Designing a minibinder against ALG13

The target is UDP-N-acetylglucosamine transferase subunit ALG13 from Protostomia, possibly one domain of it.

Target sequence: MASRSRERLYVTVGTTKFDSLIKEIASSHILAALKKLGFCEVILQIGRGDYIPEDIELSANTPKVSYYRFKDSTASDIAQADLVICHAGAGSIMDALGAGKSVLVVINEELMGNHQIELAEKLAKESFLNYCTVSRLQESLESIDMSKLKPFPPGEPHKFVAYLDALLGFV

Starting binder, 77 residues: DAKYDLTYAALGALYIEEKVKDPKKRRKALAALLKKFAKKTKDPTLKKLFEKLAERVKSSDDPDETKKIQKELIKAI

The predicted pose of the binder on its target:
Amino acid sequence: MASRSRERLYVTVGTTKFDSLIKEIASSHILAALKKLGFCEVILQIGRGDYIPEDIELSANTPKVSYYRFKDSTASDIAQADLVICHAGAGSIMDALGAGKSVLVVINEELMGNHQIELAEKLAKESFLNYCTVSRLQESLESIDMSKLKPFPPGEPHKFVAYLDALLGFV
Amino acid sequence: DAKYDLTYAALGALYIEEKVKDPKKRRKALAALLKKFAKKTKDPTLKKLFEKLAERVKSSDDPDETKKIQKELIKAI
């Protein structure tokens, strides 16, 4: 059975700058680890980042890597992913979990000022997602058991985000 | 289920904090969100919590009130 040919990783940072995450994912060691785990394709949504992952060495031991800054919607890339890695933004978390995806949240320790870390920890304790820091990314990828994650609570996260946007005057 | 309502309310509160910079607009939005969840939830204890927090944020002039309420929602999970 050739299950590895269908393994897709989607990485999203929303509208933020998270260069340390994108650099780490694009490193040769992480790409090799992802290939060993069965990932054959990695899509990097890099947002406002300064780092451009263009100089990735192609080899049989790495997944195919592509990147982009923004699309009108992340929904298709999320729907096609087997694992979503995202920054600790509430919108990104709701989009990925609401689509029923396994999620690894990576904490940006350089961004402080709200309770993103505490919320990620609570959701991880409930087995809705996993979280890590950038420095622990490889360990987390190698230890994650996607079969142990609970389905996120029923609801329509896309409708909830739309309600929030309307409430805030964005639509 | 009460845990689901709390989780969505906490995520919504965080979303408001991330997207809105004006503390007065943050308080208005969070009050409306909490009132929505107070009407929606079937858990009487959670209904009382959402009503209490909605009234507190509505009547507050504290620019940090939305962060305090975020913390309380997350702790309640």

All structures and binding effects here are model predictions, and experiments might show something different.

The first mutant carries Leu11Met, in the binder's first helix, where leucine rests against target Ala90, Met94, Leu119 and Phe152. The resulting binder is predicted to be about as tight as the parent sequence, which is kept. Methionine holds these contacts except Ala90, so this greasy patch seems to accept either side chain.

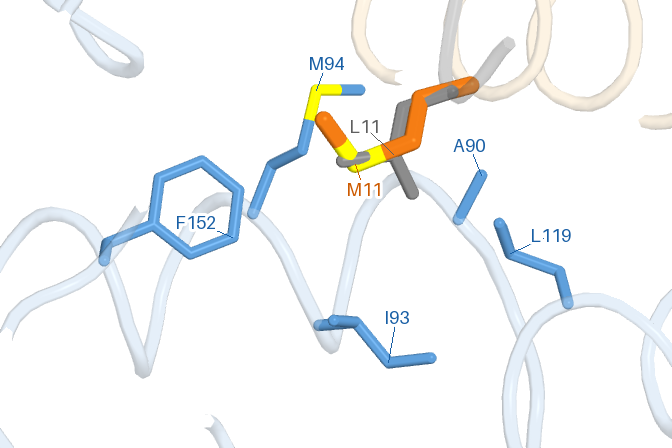
Leu11Met beside target Ala90, Met94, Leu119 and Phe152, with the old side chain gray, the new one orange and target residues blue. These views use one predicted model apiece and draw its polar contacts as dashes; the text goes by what most predictions agree on, which may be fewer bonds.

Next comes Ile16Arg/Leu33Val. Binder Ile16 touches target Leu168, and Leu33, in the second helix, touches target Phe160. My read of the prediction is a loss in affinity, so the parent sequence stays. Arginine still meets Leu168, while valine trades Phe160 for Leu167. Either a charge beside a hydrophobic surface or valine's shorter reach could be responsible.

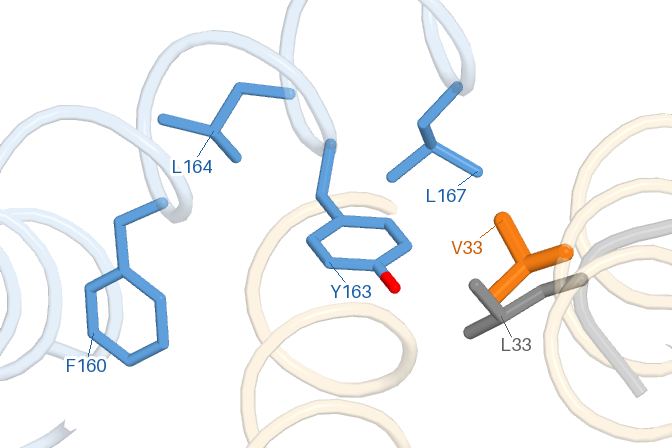
Leu33Val near target Phe160, Tyr163, Leu164 and Leu167.

In Tyr15Trp/Phe37Tyr, the original Tyr15 lies among target Ala90, Gly91, Met94, Leu164 and Leu168 and hydrogen bonds to Asp165, while binder Phe37 meets target Phe160. Predicted engagement of the target wanes sharply, and the pair is dropped. Tyr37 keeps Phe160, but Trp15 loses Ala90 and the hydrogen bond. That makes position 15 the likelier cause, though neither replacement is tested alone.

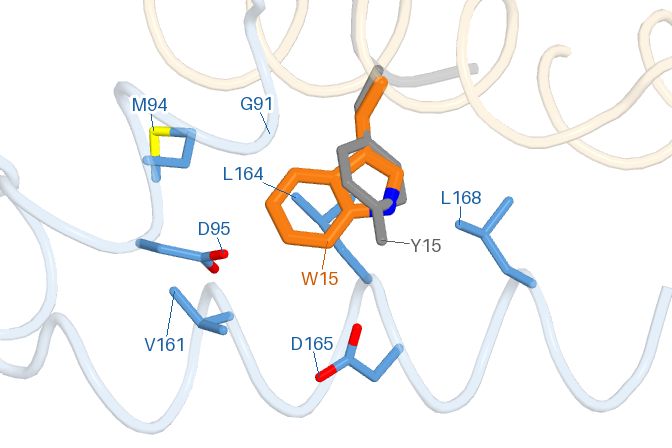
Tyr15Trp among target Gly91, Met94, Leu164, Asp165 and Leu168.

Let's talk about Tyr8Phe/Leu11Phe. Binder Tyr8 contacts target Phe152, Gly155 and Phe160, and Leu11 occupies the patch around target Met94. The pair hurts predicted binding and is set aside. Phe8 exchanges Gly155 for Pro153, and Phe11 adds Ile93 and Leu123. More contact need not mean a better fit: a rigid ring may crowd position 11, or the hydroxyl at 8 may be missed.

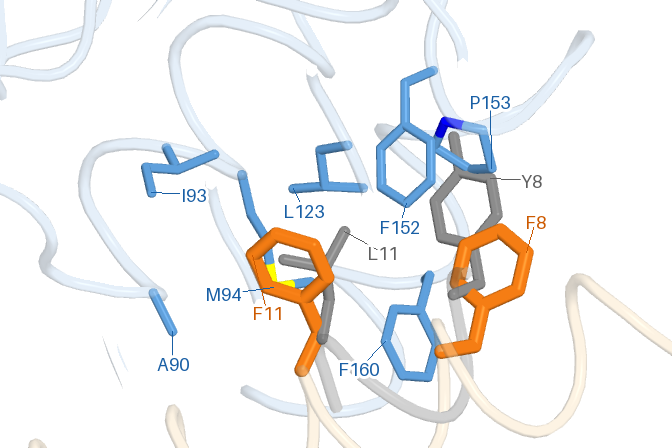
Tyr8Phe/Leu11Phe with target Ile93, Met94, Leu123, Phe152 and Phe160.

Now consider Tyr4His/Lys67Ser. Binder Tyr4 lies on target Pro153 and Pro154, and Lys67, in the fourth helix, makes a backbone hydrogen bond to target His115. This mutant is predicted to bind more tightly and becomes the parent sequence. His4 keeps both prolines, and Ser67 adds a side-chain hydrogen bond to His115. A short hydroxyl plausibly suits that histidine, although the two replacements share the credit.

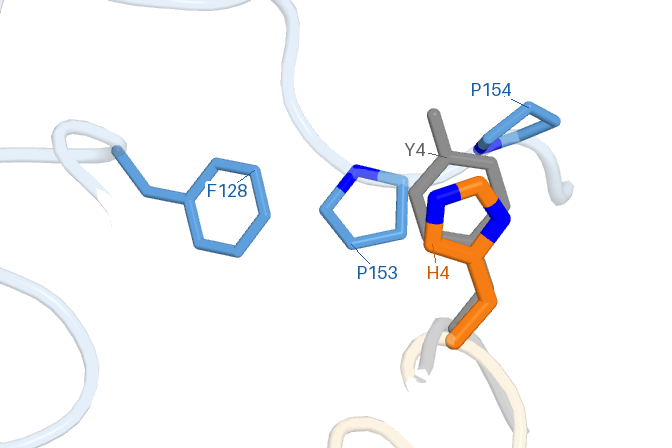
Tyr4His beside target Phe128, Pro153 and Pro154.

Lys19Ile replaces a lysine that touches target Leu168 and Phe170. I read the prediction as a large loss in affinity, and lysine stays. Isoleucine touches the same residues, while binder Tyr15 loses target Val161. These contacts do little to explain so large a drop; lysine's length or charge may matter.

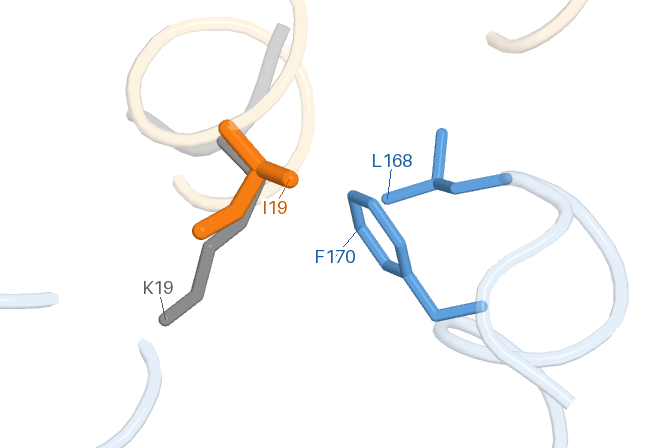
Lys19Ile next to target Leu168 and Phe170.

With Leu14Glu/Lys19Ser, we replace a leucine touching target Ala90 and Gln116, along with that same lysine. Modelled engagement weakens, so neither is kept. Glu14 contacts Ala90 and Leu119 and hydrogen bonds to His115, while Ser19 retains only Phe170. The new bond may not repay placing a charge among nonpolar groups and shortening residue 19.

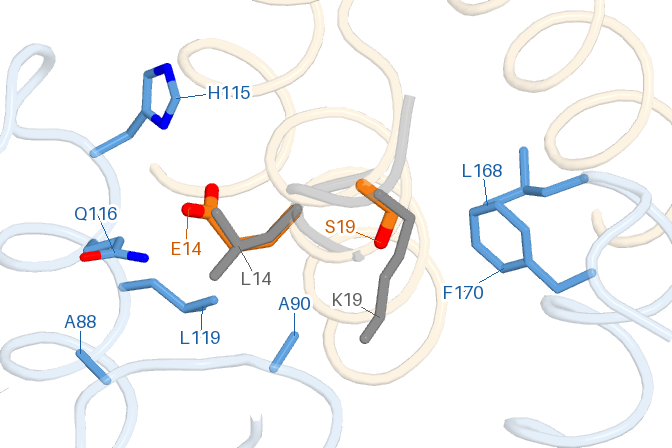
Leu14Glu/Lys19Ser with target Ala90, His115, Gln116, Leu119, Leu168 and Phe170.

Take Leu14Met, again replacing the leucine against target Ala90 and Gln116. It makes little difference to predicted binding, and leucine remains. Methionine touches Ala90 and Leu119, while binder Glu18 loses its hydrogen bond to target Gln116. Another flexible nonpolar side chain appears acceptable here.

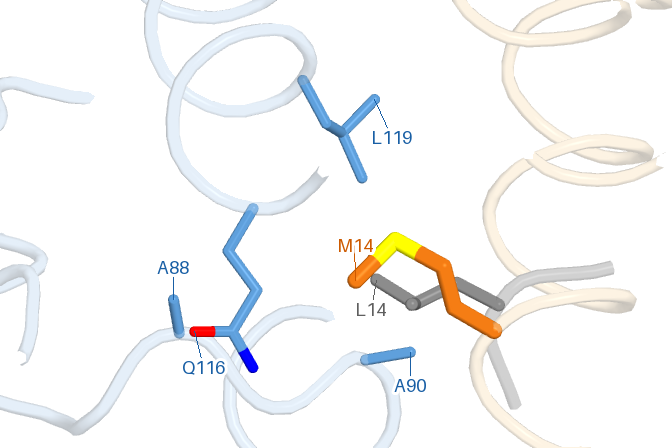
Leu14Met near target Ala90, Gln116 and Leu119.

The next mutant is Glu18Thr/Ile77Val. Binder Glu18 touches target Gly89 and hydrogen bonds to the Ala90 backbone and Gln116; the terminal Ile77 touches target Lys122. The result is predicted to be a far looser binder and is discarded. Val77 keeps its contact, but Thr18 only grazes Gln116, and binder Ser67 loses its bonds to target His115. Threonine is probably too short to stand in for glutamate.

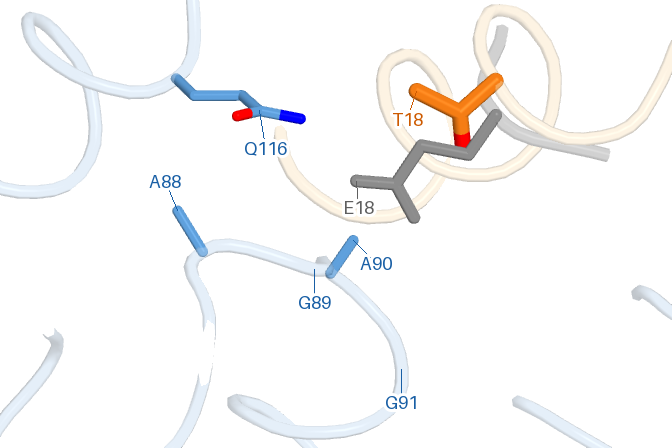
Glu18Thr facing target Gly89, Ala90 and Gln116.

Tyr8His/Glu18Lys replaces that glutamate and a tyrosine that now spans target Phe152, Pro153, Gly155, Pro157 and Phe160, hydrogen bonding to the Pro153 backbone. The prediction points to a steep fall in affinity, so the parent sequence stands. His8 retains only the phenylalanines, Lys18 merely brushes target Thr16 and His87, and binder Ser67 again lets go of target His115. Lysine cannot accept hydrogen bonds as glutamate does, and the smaller ring may add to the cost.

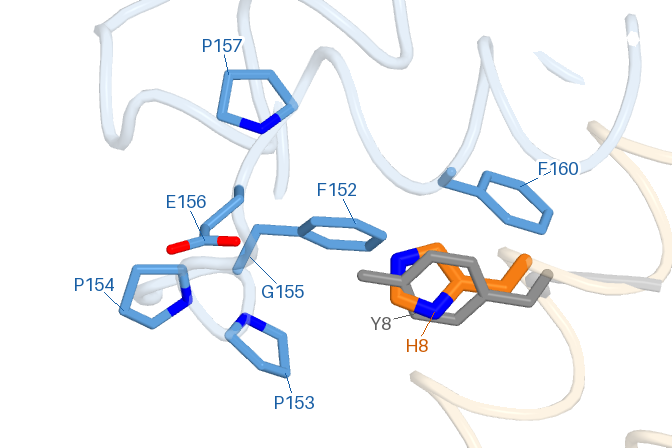
Tyr8His beside target Phe152, Pro153, Pro157 and Phe160.

In Thr7Glu/Tyr15Phe, the starting threonine touches target Phe152, and the tyrosine hydrogen bonds to target Asp165. Computed engagement falls steeply, and the mutant is rejected. Glu7 reaches Leu123 but sits near the like charge of target Glu126. Phe15 keeps most of the packing but loses Val161 and the bond to Asp165. Repulsion and the missing hydroxyl may both contribute.

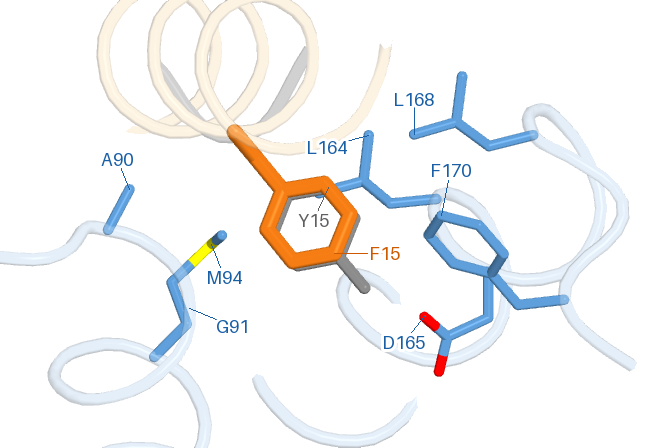
Tyr15Phe among target Ala90, Met94, Leu164, Asp165 and Leu168.

Let's turn to Ala10Phe/Ile74Glu. Binder Ala10 scarcely reaches target Leu119, while Ile74 rests on target His115, Glu118 and Leu119. The pair badly hurts predicted binding and is not kept. The model cannot place this mutant reliably, so its contacts are unknown. A bulky ring might not fit at 10, and glutamate at 74 might repel Glu118.

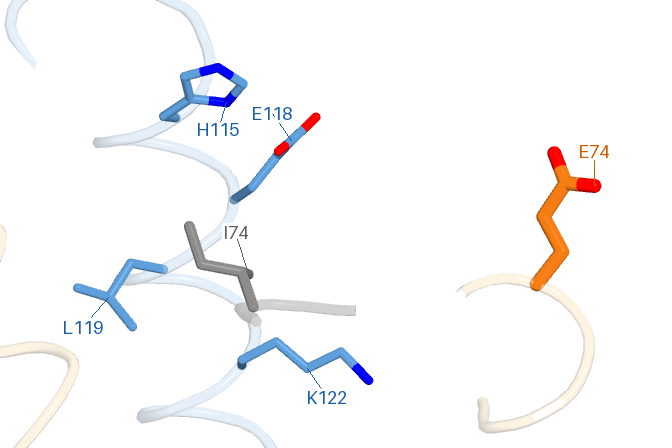
Ile74Glu, laid onto the parent sequence's pose, near target His115, Glu118, Leu119 and Lys122.

Leu33Met replaces the second-helix leucine that touches target Phe160. The resulting binder is predicted to be tighter and becomes the parent sequence. Methionine contacts target Leu164 instead. Its long, unbranched chain probably fits this hydrophobic helix face better than leucine or the shorter valine, and here the gain belongs to a single replacement.

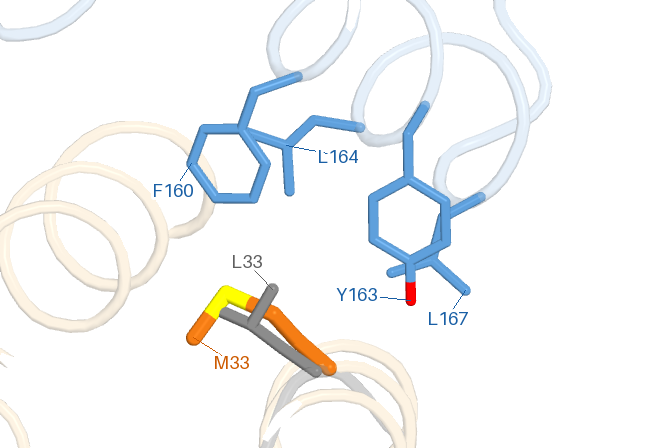
Leu33Met near target Phe160, Tyr163, Leu164 and Leu167.

In Thr7Val/Val20Thr, binder Thr7 now only skims target Leu123, and Val20, in a loop, touches target Leu168. My reading is a predicted gain in affinity, and both are carried forward. Val7 settles against Leu123 and Phe152, and binder Leu11 gains target Ile93, while Thr20 nearly leaves Leu168. Exchanging a hydroxyl for a methyl in nonpolar surroundings at 7 is the likelier source, though it is not isolated.

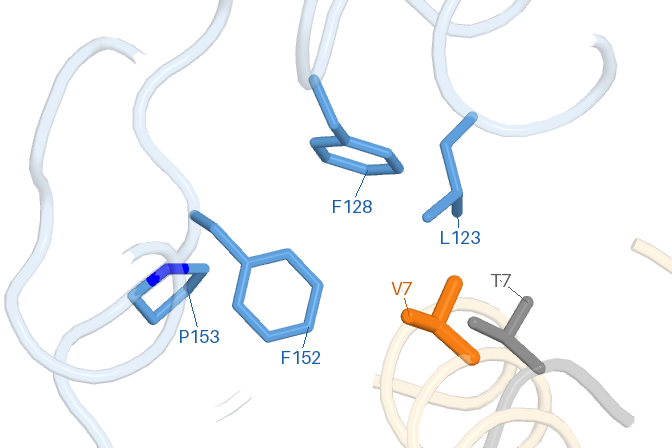
Thr7Val beside target Leu123, Phe128 and Phe152.

Lys36Glu reverses the charge of a second-helix residue lying against target Tyr163. Predicted engagement is essentially unchanged, so lysine stays. Glutamate touches the same ring, suggesting that the carbon stem matters more than the charge at its tip.

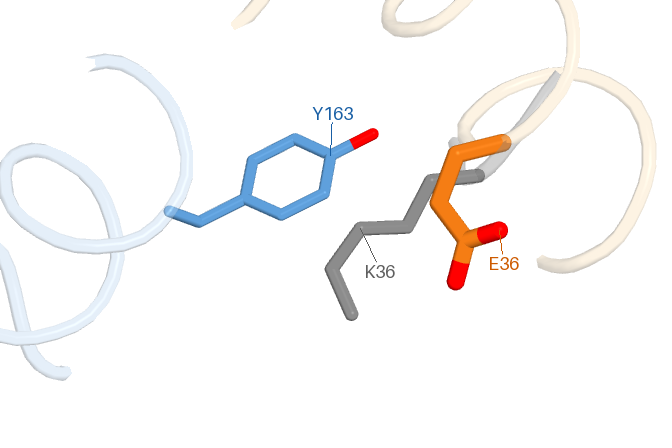
Lys36Glu against target Tyr163.

Now for Tyr8Trp/Gln70Phe. At this stage binder Tyr8 contacts target Phe152 and Phe160, and Gln70, in the fourth helix, contacts target His115. The pair helps predicted binding and enters the parent sequence. Trp8 adds Met94 and Gly98, and Phe70 adds Leu119. Both rings probably cover more nonpolar surface, although their contributions cannot be separated.

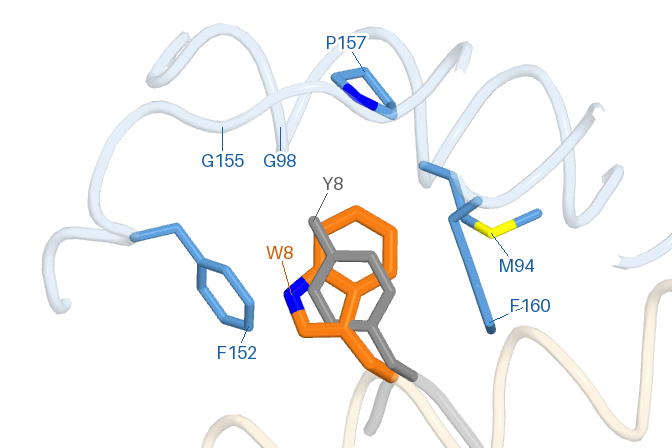
Tyr8Trp among target Met94, Gly98, Phe152 and Phe160.

Consider Glu17Asp/Phe37His. Binder Glu17 touches and hydrogen bonds to target His115, and Phe37 meets target Phe160. This mutant is predicted to bind about as tightly as the parent sequence, which is retained. The shorter Asp17 hardly reaches His115, while His37 keeps Phe160. That hydrogen bond seems dispensable, unless the two replacements offset each other.

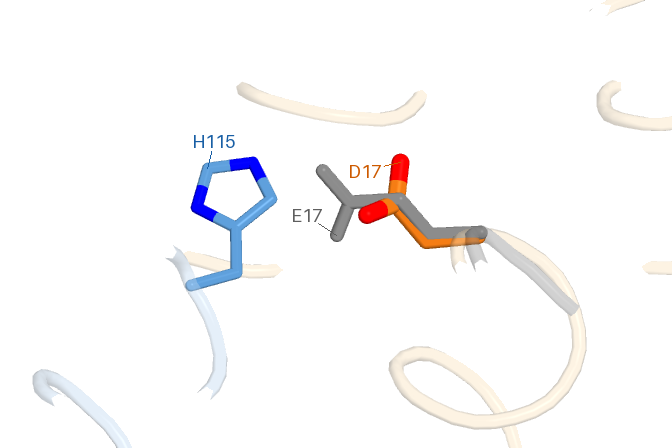
Glu17Asp near target His115.

In Lys3His/Val7Met, the original lysine forms a salt bridge with target Glu126, touches Phe128 and lies near the like-charged Lys150; the valine contacts target Leu123, Phe128 and Phe152. I read this as a predicted loss in affinity, and neither is kept. His3 touches Glu126 without the salt bridge. Met7 adds Pro153, but binder His4 and Trp8 lose target Phe152 and Gly98, respectively. The lost charge pair or crowding by methionine could explain it.

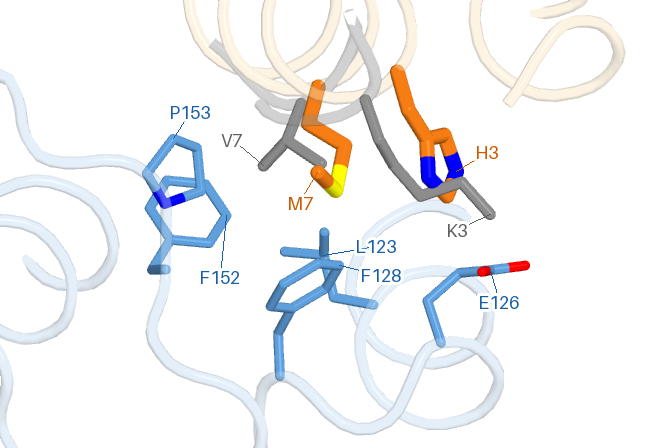
Lys3His/Val7Met with target Leu123, Glu126, Phe128, Phe152 and Pro153.

The best design carries Tyr4His/Thr7Val/Tyr8Trp/Val20Thr/Leu33Met/Lys67Ser/Gln70Phe. It is predicted to bind far better than the starting binder, with a confidently modelled interface.

Final sequence: DAKHDLVWAALGALYIEEKTKDPKKRRKALAAMLKKFAKKTKDPTLKKLFEKLAERVKSSDDPDETSKIFKELIKAI

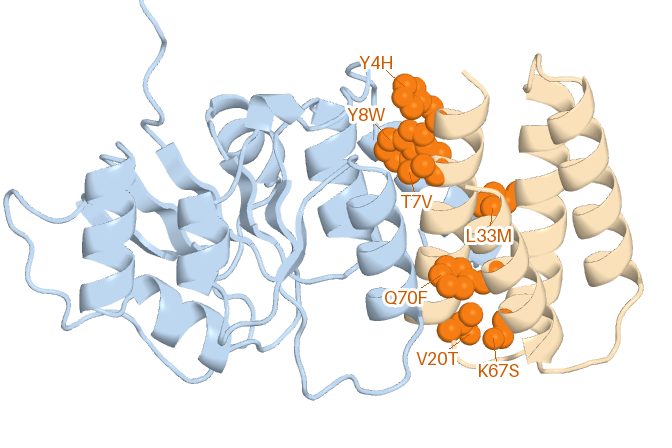
The final complex, with the target pale blue, the binder pale orange and side chains that differ from the start as orange spheres.

The predictions favor a binder whose first helix covers the target's nonpolar surface around Ala90, Met94, Leu119 and Phe152, with compact valine at 7, tryptophan at 8, and leucine or methionine at 11 and 14. They also favor Tyr15 bonding to target Asp165, Glu18 bonding to the target's Ala90 backbone and Gln116, lysine at 19, and probably Lys3 paired with target Glu126. From the other helices, they favor Met33 against target Leu164, Ser67 and Phe70 beside target His115, and a nonpolar residue at 74. Positions 17, 36 and 37 appear more tolerant.

The predictions disfavor losing the hydrogen bonds at 15 and 18, replacing Lys19 with isoleucine or serine, putting acids at 7, 14 or 74, and adding bulky rings at 10 or 11. Most of these preferences come from paired replacements, so they are less certain than those for Met33 and Lys19, which rest on single replacements.